# Editing a minibinder against a Bacteroidales VirB7

The target is VirB7, a putative type IV secretion system lipoprotein from Bacteroidales.

Target sequence: MKKLIAILVLAIALTACQESYEKAVDDYVKQNFNDPESYECVELGKPQEYTIVLYAMEQVRAKGRAEGWSADSIFNKTMEIRPYFESLGSNPDSVLFRFVEHTYRANNAMGAKVLHKEKWYLNDDLTAITRIEPQ

Starting minibinder: MEKEPETLFDKFLFDFILKIIEKLKEKGDKEKAKKVEEAYEKAKKTGDYMKAIKEIIEFVDLNIVGKAFLEAYDEWWDKIKKLLQ

The two are predicted to dock like this:
Amino acid sequence: MKKLIAILVLAIALTACQESYEKAVDDYVKQNFNDPESYECVELGKPQEYTIVLYAMEQVRAKGRAEGWSADSIFNKTMEIRPYFESLGSNPDSVLFRFVEHTYRANNAMGAKVLHKEKWYLNDDLTAITRIEPQ
Amino acid sequence: MEKEPETLFDKFLFDFILKIIEKLKEKGDKEKAKKVEEAYEKAKKTGDYMKAIKEIIEFVDLNIVGKAFLEAYDEWWDKIKKLLQ
């Protein structure tokens, strides 16, 4: 009897544990959504880091697509990026952004449930949402 | 009086910040331009331009950041190519 109660209490405590970024998401929903109780998580990704190299590669790819560059030109331009930052004396793996990919449903102001696919940006210690980028 | 950028990377970040300020002013966003200038002035005192960039990108429109980044990147690429001749 006492062993089963102790196992159940431990299991409840373990399932109640939450990563800091998950708490940051939940807190943001509670504080900023029109209808927080309507929030339904579909998928919450793990934290990712956008380094200065990765960010530069994405910017160059976006420019190449918008300007109609060939796939080979885009590839060659992106392959120049890491050596470029190394020649500047930088750490090319310096982190610019931390974010999670977040798919969820929630009611809008009209009460209609809407599906969202977004990047939710985090501070460096993964305790707060700093920005949301809708798709 | 103030710390100059010490590395080529810090000089790149310096130019990147200035382009963000320029684009904010072009859009008439004087409040954000002032906040970016304040972060830049702190960076000149500490020498930590990367910290300034991290602060700036928390509140500036990421489209503005991206355009400013590409302009600084393209300008510095030409400088680096000349140095490697």

Every structure and effect on binding described here is computed rather than measured.

## 1. I57V

I57V leaves predicted binding essentially unchanged. In the binder's third helix, valine reaches the same target strand residues as isoleucine, Leu96 and Phe97, and keeps the backbone hydrogen bond to Arg131. The extra carbon seems dispensable. The starting sequence remains the working design.

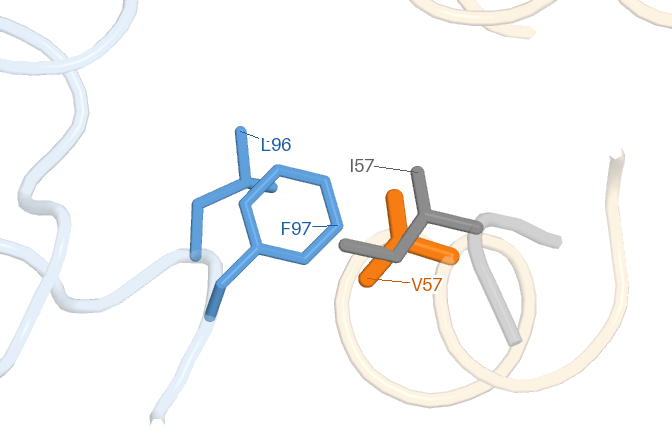
I57V beside target Leu96 and Phe97, with the old side chain gray, the new one orange and target residues blue. In every panel, a dashed line is a polar contact in that particular model; the description keeps to bonds found in a majority of the models.

## 2. L62F

The L62F mutant is predicted to bind more tightly. At the start of the binder's fourth helix, both leucine and phenylalanine lie against target Phe97, Tyr121, Arg131 and Glu133. Since the partners are the same, the gain probably comes from a broad ring covering the aromatics and the long charged side chains more fully. Phe62 enters the working design.

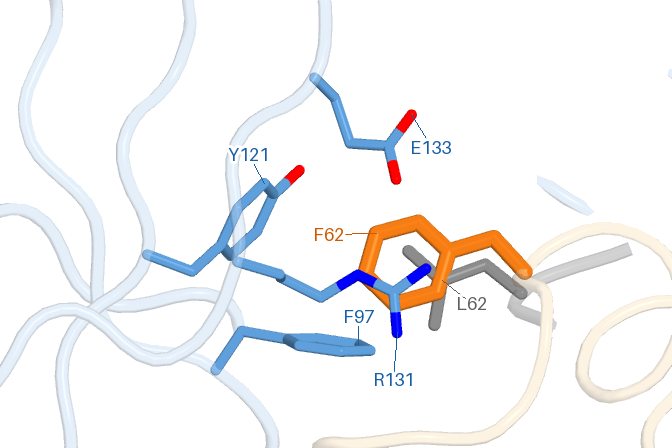
L62F with target Phe97, Tyr121, Arg131 and Glu133.

## 3. G66N

G66N is predicted to stabilize the complex. Glycine, in the binder's fourth helix, offers only a backbone hydrogen bond to target Tyr55. Asparagine also bonds to Tyr55 and adds a side chain that rests against Gln59. A small amide plausibly suits this partly polar face of the target helix, filling space that glycine leaves empty. The edit is kept.

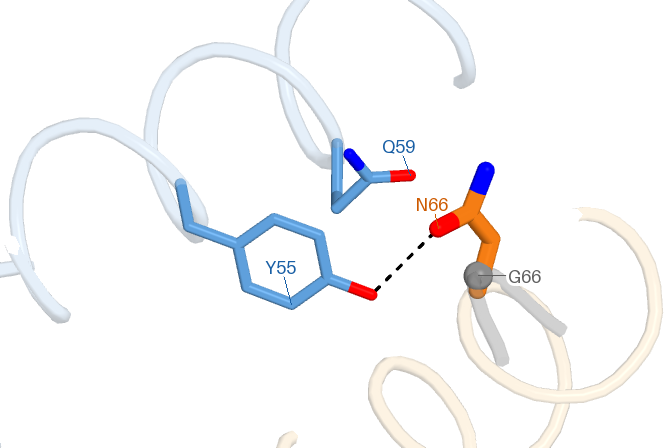
G66N with target Tyr55 and Gln59.

## 4. F12M

With F12M, the predicted effect is negative. Phe12, in the binder's first helix, covers target Phe85 and Leu88, whereas methionine reaches only Phe85. New backbone hydrogen bonds appear elsewhere, but binder Phe69 loses target Ile52 and Phe85, and binder Tyr73 loses Ile81. The rigid ring may help organize this hydrophobic cluster, and it stays.

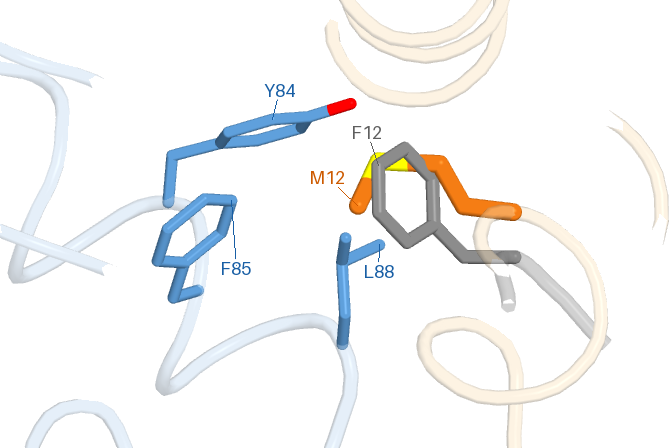
F12M with target Tyr84, Phe85 and Leu88.

## 5. F59Y

F59Y makes no appreciable difference in silico. Binder residue 59, in the third helix, only grazes target Arg131 with either ring, so the added hydroxyl apparently finds nothing useful to do. The working design retains phenylalanine.

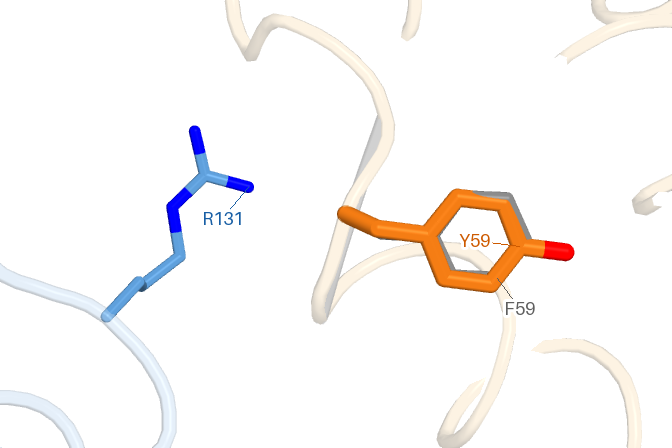
F59Y near target Arg131.

## 6. W76Y

The W76Y mutant is predicted to bind about as well as the working design. Tryptophan in the binder's fourth helix leans on target Leu88, while tyrosine leans on Tyr84, a helical turn away. This looks like an even exchange of hydrophobic contacts, and the edit is not adopted.

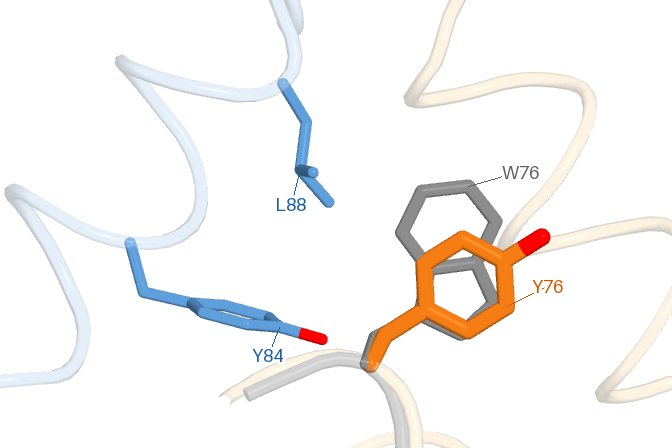
W76Y with target Tyr84 and Leu88.

## 7. F69L

F69L underperforms badly in silico. Phe69 projects from the binder's fourth helix between two target helices, touching Ile52, Tyr55, Ala56, Gln59 and Phe85. With leucine, the binder can no longer be placed reliably, so there are no new contacts to read. Hydrophobicity alone seems insufficient at a site that probably needs the ring's reach and flat shape. Phe69 stays.

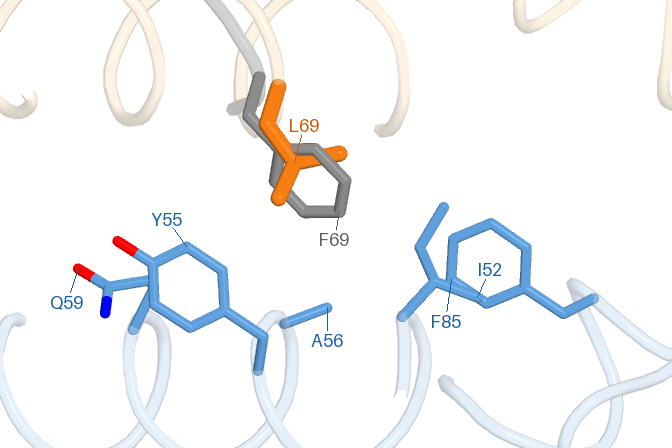
F69L amid target Ile52, Tyr55, Ala56, Gln59 and Phe85.

## 8. V60K

V60K is predicted to bind much more weakly. Val60, in the loop between the binder's third and fourth helices, makes a backbone hydrogen bond to target Arg131. Lysine merely brushes that arginine; binder Ile57 also loses its bond to it, and binder Phe62 leaves target Tyr121. A positive charge near Arg131 may unsettle the loop and its neighbors. The edit is dropped.

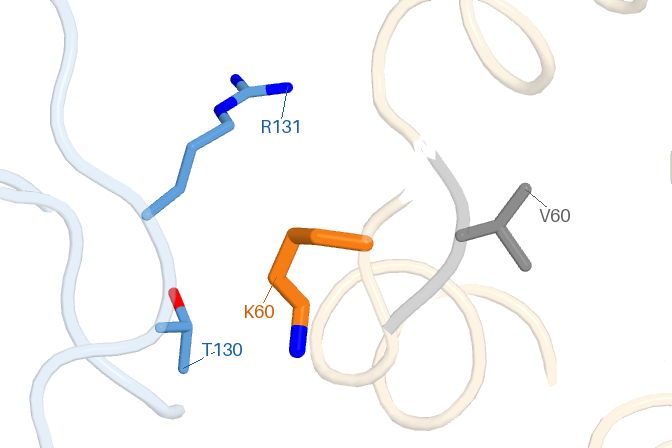
V60K with target Thr130 and Arg131.

## 9. F9W, F62Y and L70N

Together, F9W, F62Y and L70N have a strongly negative predicted effect. In the working design, first-helix Phe9 contacts target Ile52, Phe85, Leu88 and Ser90, Phe62 lies on the target's strands, and fourth-helix Leu70 meets Gln59 and Lys63. The mutant yields no trustworthy binding arrangement. Extra bulk at 9 or added polarity at 62 or 70 could be responsible, but the effects cannot be separated. None is carried forward.

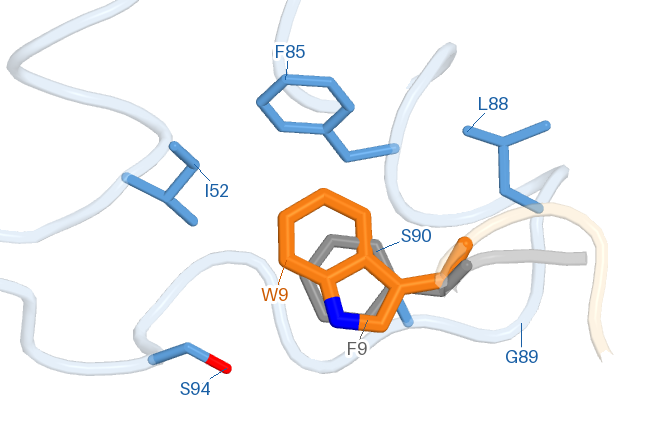
F9W with target Ile52, Phe85, Leu88, Gly89, Ser90 and Ser94.

## 10. I57E

I57E is predicted to destabilize the complex severely. Binder Ile57 sits against target Leu96 and Phe97, and with glutamate the binder's position becomes uncertain. Given that valine is tolerated, the likely problem is pressing a carboxylate onto a nonpolar surface, a cost that nearby target Arg131 does not appear to offset. The working design is unchanged.

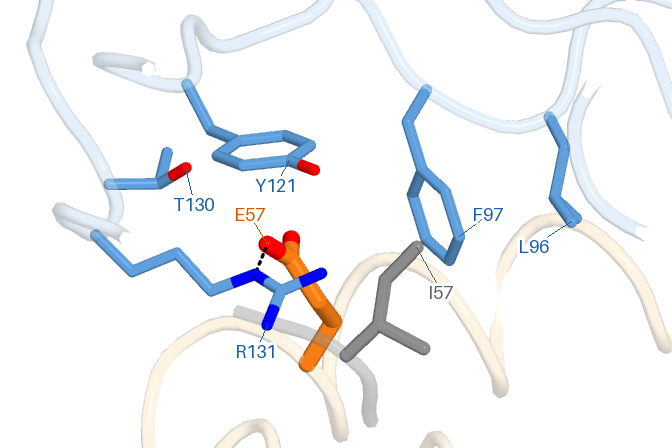
I57E with target Leu96, Phe97, Tyr121, Thr130 and Arg131.

## 11. F69Y

The F69Y mutant is predicted to bind far more weakly. Tyrosine adds just a hydroxyl to the binder ring lodged among target Ile52, Tyr55, Ala56, Gln59 and Phe85, yet no dependable model of the complex emerges. The site may lack room or a hydrogen-bond partner for that group. Taken with F69L, this suggests a close fit to phenylalanine, which is retained.

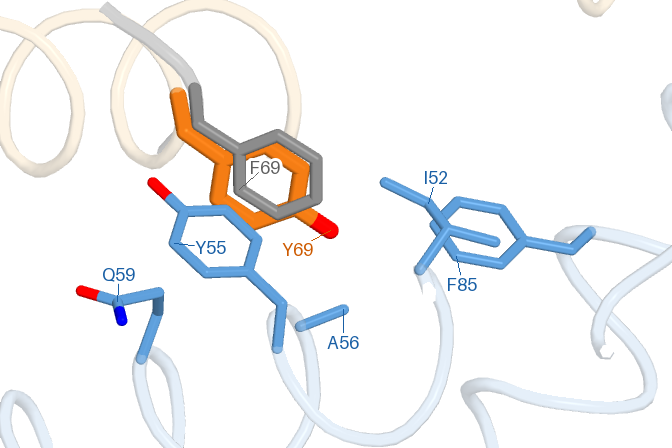
F69Y amid target Ile52, Tyr55, Ala56, Gln59 and Phe85.

## 12. F62L

F62L, which restores the original residue with Asn66 now present, underperforms in silico. In this background, binder Phe62 touches target Tyr121, Arg131 and Glu133; leucine trades Tyr121 for Phe97. A backbone hydrogen bond gained between binder Glu58 and target Arg131 does not make up the difference. The ring is thus favored in both backgrounds, and it stays.

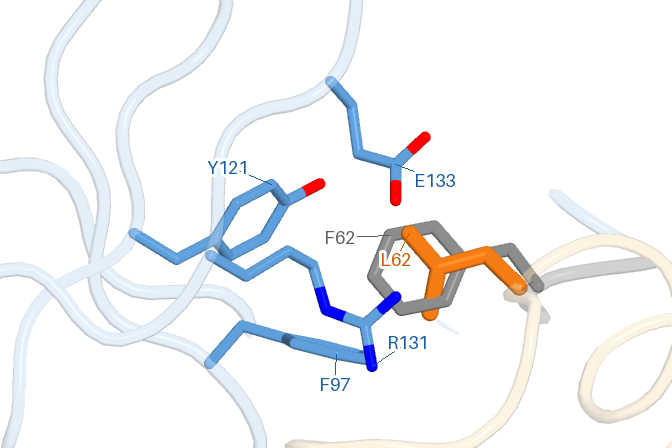
F62L with target Phe97, Tyr121, Arg131 and Glu133.

## 13. F9I

For F9I, the predicted effect is roughly neutral. Isoleucine in the binder's first helix keeps phenylalanine's contacts with target Phe85, Leu88 and Ser90, along with the backbone-to-backbone hydrogen bond to Leu88. Both it and binder Phe69 lose touch with target Ile52, apparently at little cost. A branched hydrophobe seems adequate here, though the working design keeps Phe9.

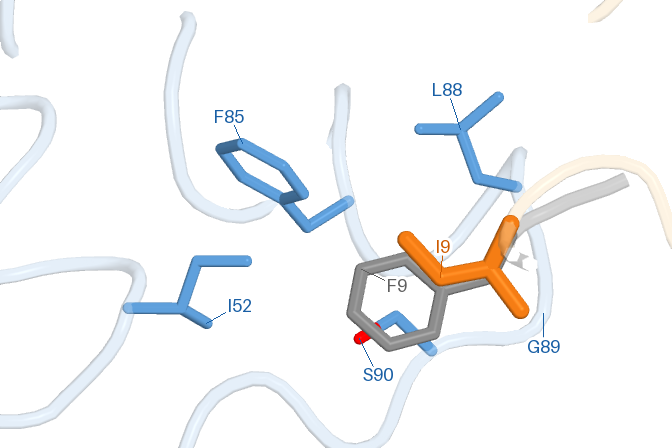
F9I with target Ile52, Phe85, Leu88, Gly89 and Ser90.

## 14. K54R

K54R performs on a par with the working design in silico. Like lysine, arginine in the binder's third helix forms a salt bridge with target Asp124 and a hydrogen bond to the Val95 backbone. It adds contact with Leu96 but approaches the positive Arg98, while binder Phe12 and Phe69 lose some hydrophobic contact. Either cation seems to serve, and lysine remains.

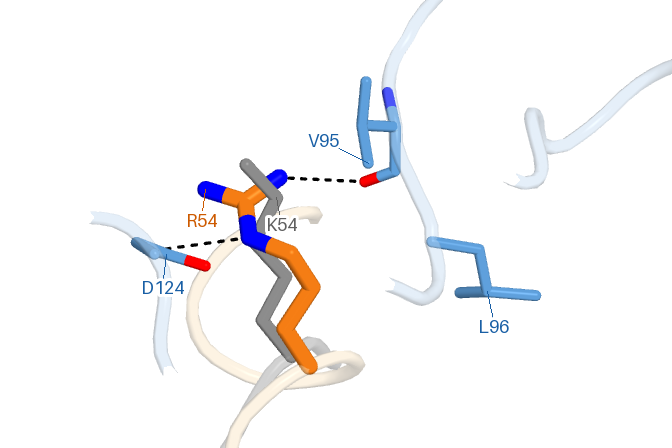
K54R with target Val95, Leu96 and Asp124.

## 15. F9S, I53V and F69E

The combination of F9S, I53V and F69E is predicted to destabilize the complex greatly. Binder Phe9 and Phe69 both engage target Ile52 and Phe85, whereas third-helix Ile53 only skims Leu96. The mutant cannot be positioned with confidence. Glutamate at the sensitive position 69 is a natural suspect, but serine at 9 also removes hydrophobic surface, and no edit is isolated. All are discarded.

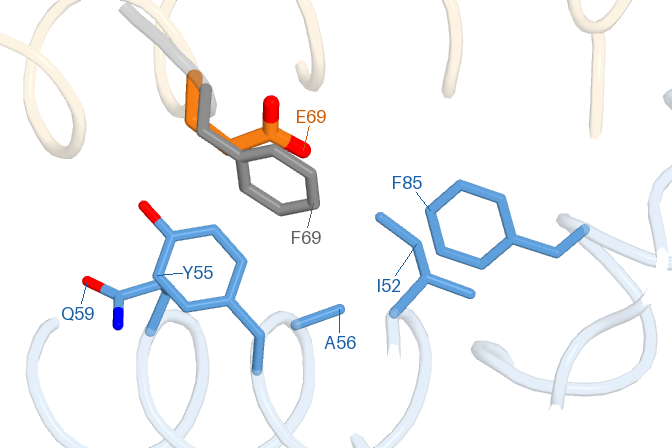
F69E, laid onto the earlier design's pose, with target Ile52, Tyr55, Ala56, Gln59 and Phe85.

## 16. T7K, V60W and F62Y

The mutant carrying T7K, V60W and F62Y is predicted to bind more weakly. In the binder's opening loop, Lys7 loses threonine's faint touch on target Leu88. Trp60 gives up valine's backbone bond to target Arg131 and meets Tyr55 instead. Tyr62 loses target Tyr121 and hardly reaches Arg131 or Glu133, and binder Ile57 no longer bonds to Arg131. As with V60K, the hold on the strands appears to loosen, though no single edit can be blamed. The set is not kept.

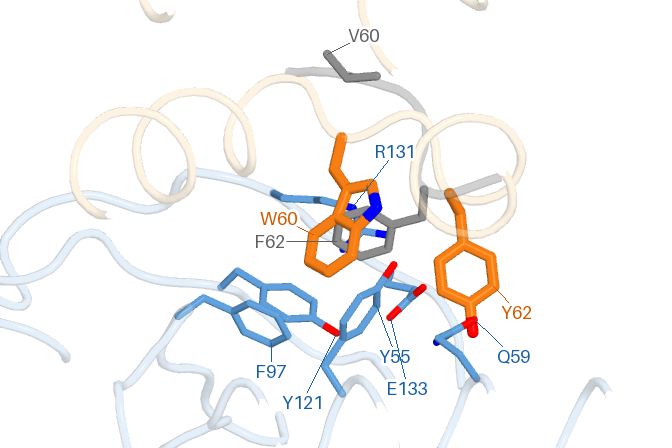
F62Y and V60W with target Tyr55, Gln59, Phe97, Tyr121, Arg131 and Glu133.

## 17. I53Y

I53Y has a negative predicted effect. Binder Ile53 has only marginal contact with target Leu96, while tyrosine lies against it and hydrogen-bonds to its backbone. However, binder Ile57 loses Leu96, and binder Phe69 loses target Gln59. The larger ring may win its contacts by displacing more useful ones. Isoleucine stays.

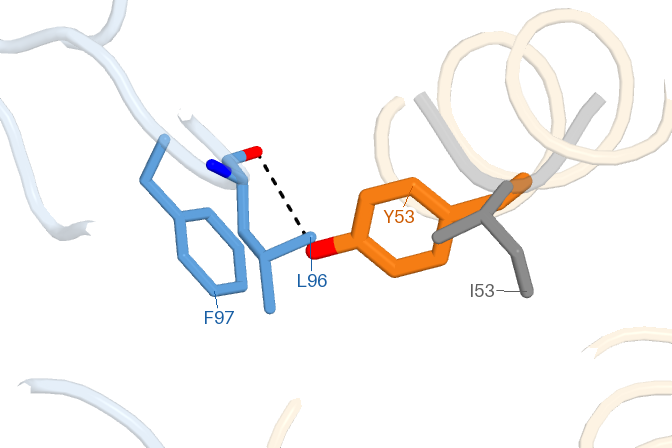
I53Y with target Leu96 and Phe97.

## 18. F16W, I57V and W77E

F16W, I57V and W77E together outperform the working design in silico. Phe16, in the binder's first helix, has no consistent target contact, but tryptophan reaches Ile52 and Tyr55. Val57 preserves isoleucine's contacts. In the fourth helix, Trp77 rests on target Glu80 and Tyr84; glutamate instead forms a salt bridge with target Lys77 and a backbone hydrogen bond with Tyr84, although it lies near the like-charged Glu80.

Elsewhere, binder Leu8 and Trp76 gain backbone hydrogen bonds, while Phe12, Phe69 and Tyr73 each shed some hydrophobic contact. Since I57V alone was neutral earlier, the gain probably comes from Trp16, Glu77 or both. All three edits join the working design.

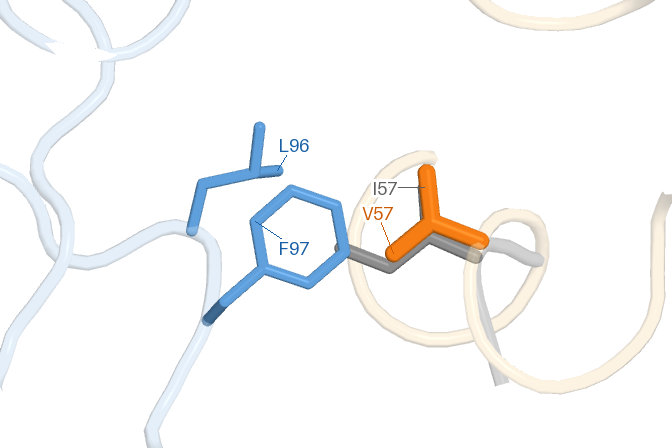
I57V with target Leu96 and Phe97.

## 19. K54Q, E58Q and Y73S

K54Q, E58Q and Y73S are jointly predicted to destabilize the complex. Binder Gln54 keeps lysine's hydrogen bond to the target Val95 backbone but loses the Asp124 salt bridge and the packing against Val95 and Leu96. Nearby Gln58 touches target Thr130 just as glutamate does. In the fourth helix, Tyr73 spans target Val60, Tyr84 and Phe85, whereas serine makes no lasting contact. Losing the charge at 54 or the ring at 73 could explain the result. The edits are not adopted.

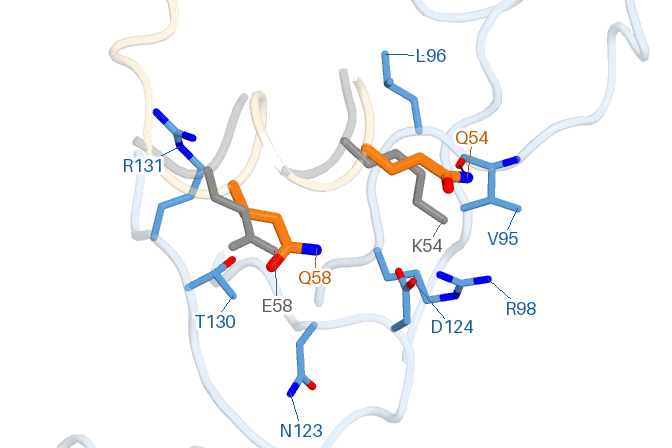
K54Q and E58Q with target Val95, Leu96, Arg98, Asn123, Asp124, Thr130 and Arg131.

## What this target wants from a binder

The best design is mutant 18, which carries F16W, I57V, L62F, G66N and W77E. It is predicted to bind far more tightly than the starting design, with a confidently modelled interface.

Final sequence: MEKEPETLFDKFLFDWILKIIEKLKEKGDKEKAKKVEEAYEKAKKTGDYMKAIKEIVEFVDFNIVNKAFLEAYDEWEDKIKKLLQ

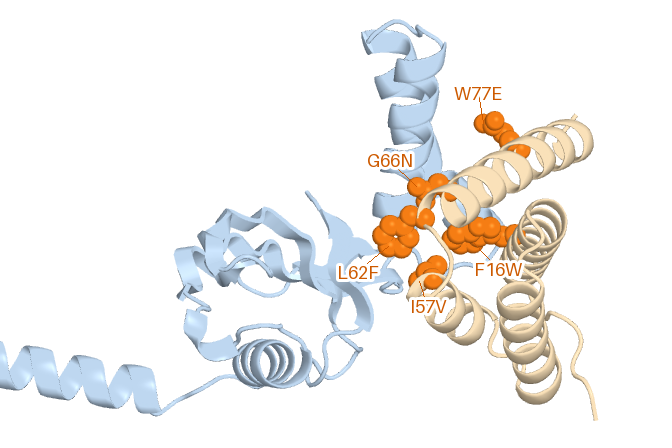
The whole final complex, with the target pale blue, the binder pale orange and side chains that differ from the start as orange spheres.

On the target's helices, the predictions favor hydrophobic coverage of Ile52, Tyr55, Phe85 and Leu88. Binder position 69 is especially demanding, preferring phenylalanine to both leucine and tyrosine. Phenylalanine also beats methionine at 12, while 9 accepts phenylalanine or isoleucine and 76 accepts tryptophan or tyrosine. Asparagine improves on glycine at 66, beside target Tyr55 and Gln59. Binder Trp16, Glu77 and Tyr73 are supported only by grouped edits.

On the target's strands, the predictions favor valine or isoleucine at binder position 57 against Leu96 and Phe97, phenylalanine at 62, and Val60 with its backbone bond to target Arg131. Lysine or arginine at binder position 54 can pair with target Asp124.

The changes to avoid, by these predictions, are glutamate at binder position 57, lysine at 60, tyrosine at 53, and departures from the closely fitted Phe69. A new contact needs to be weighed against those it displaces.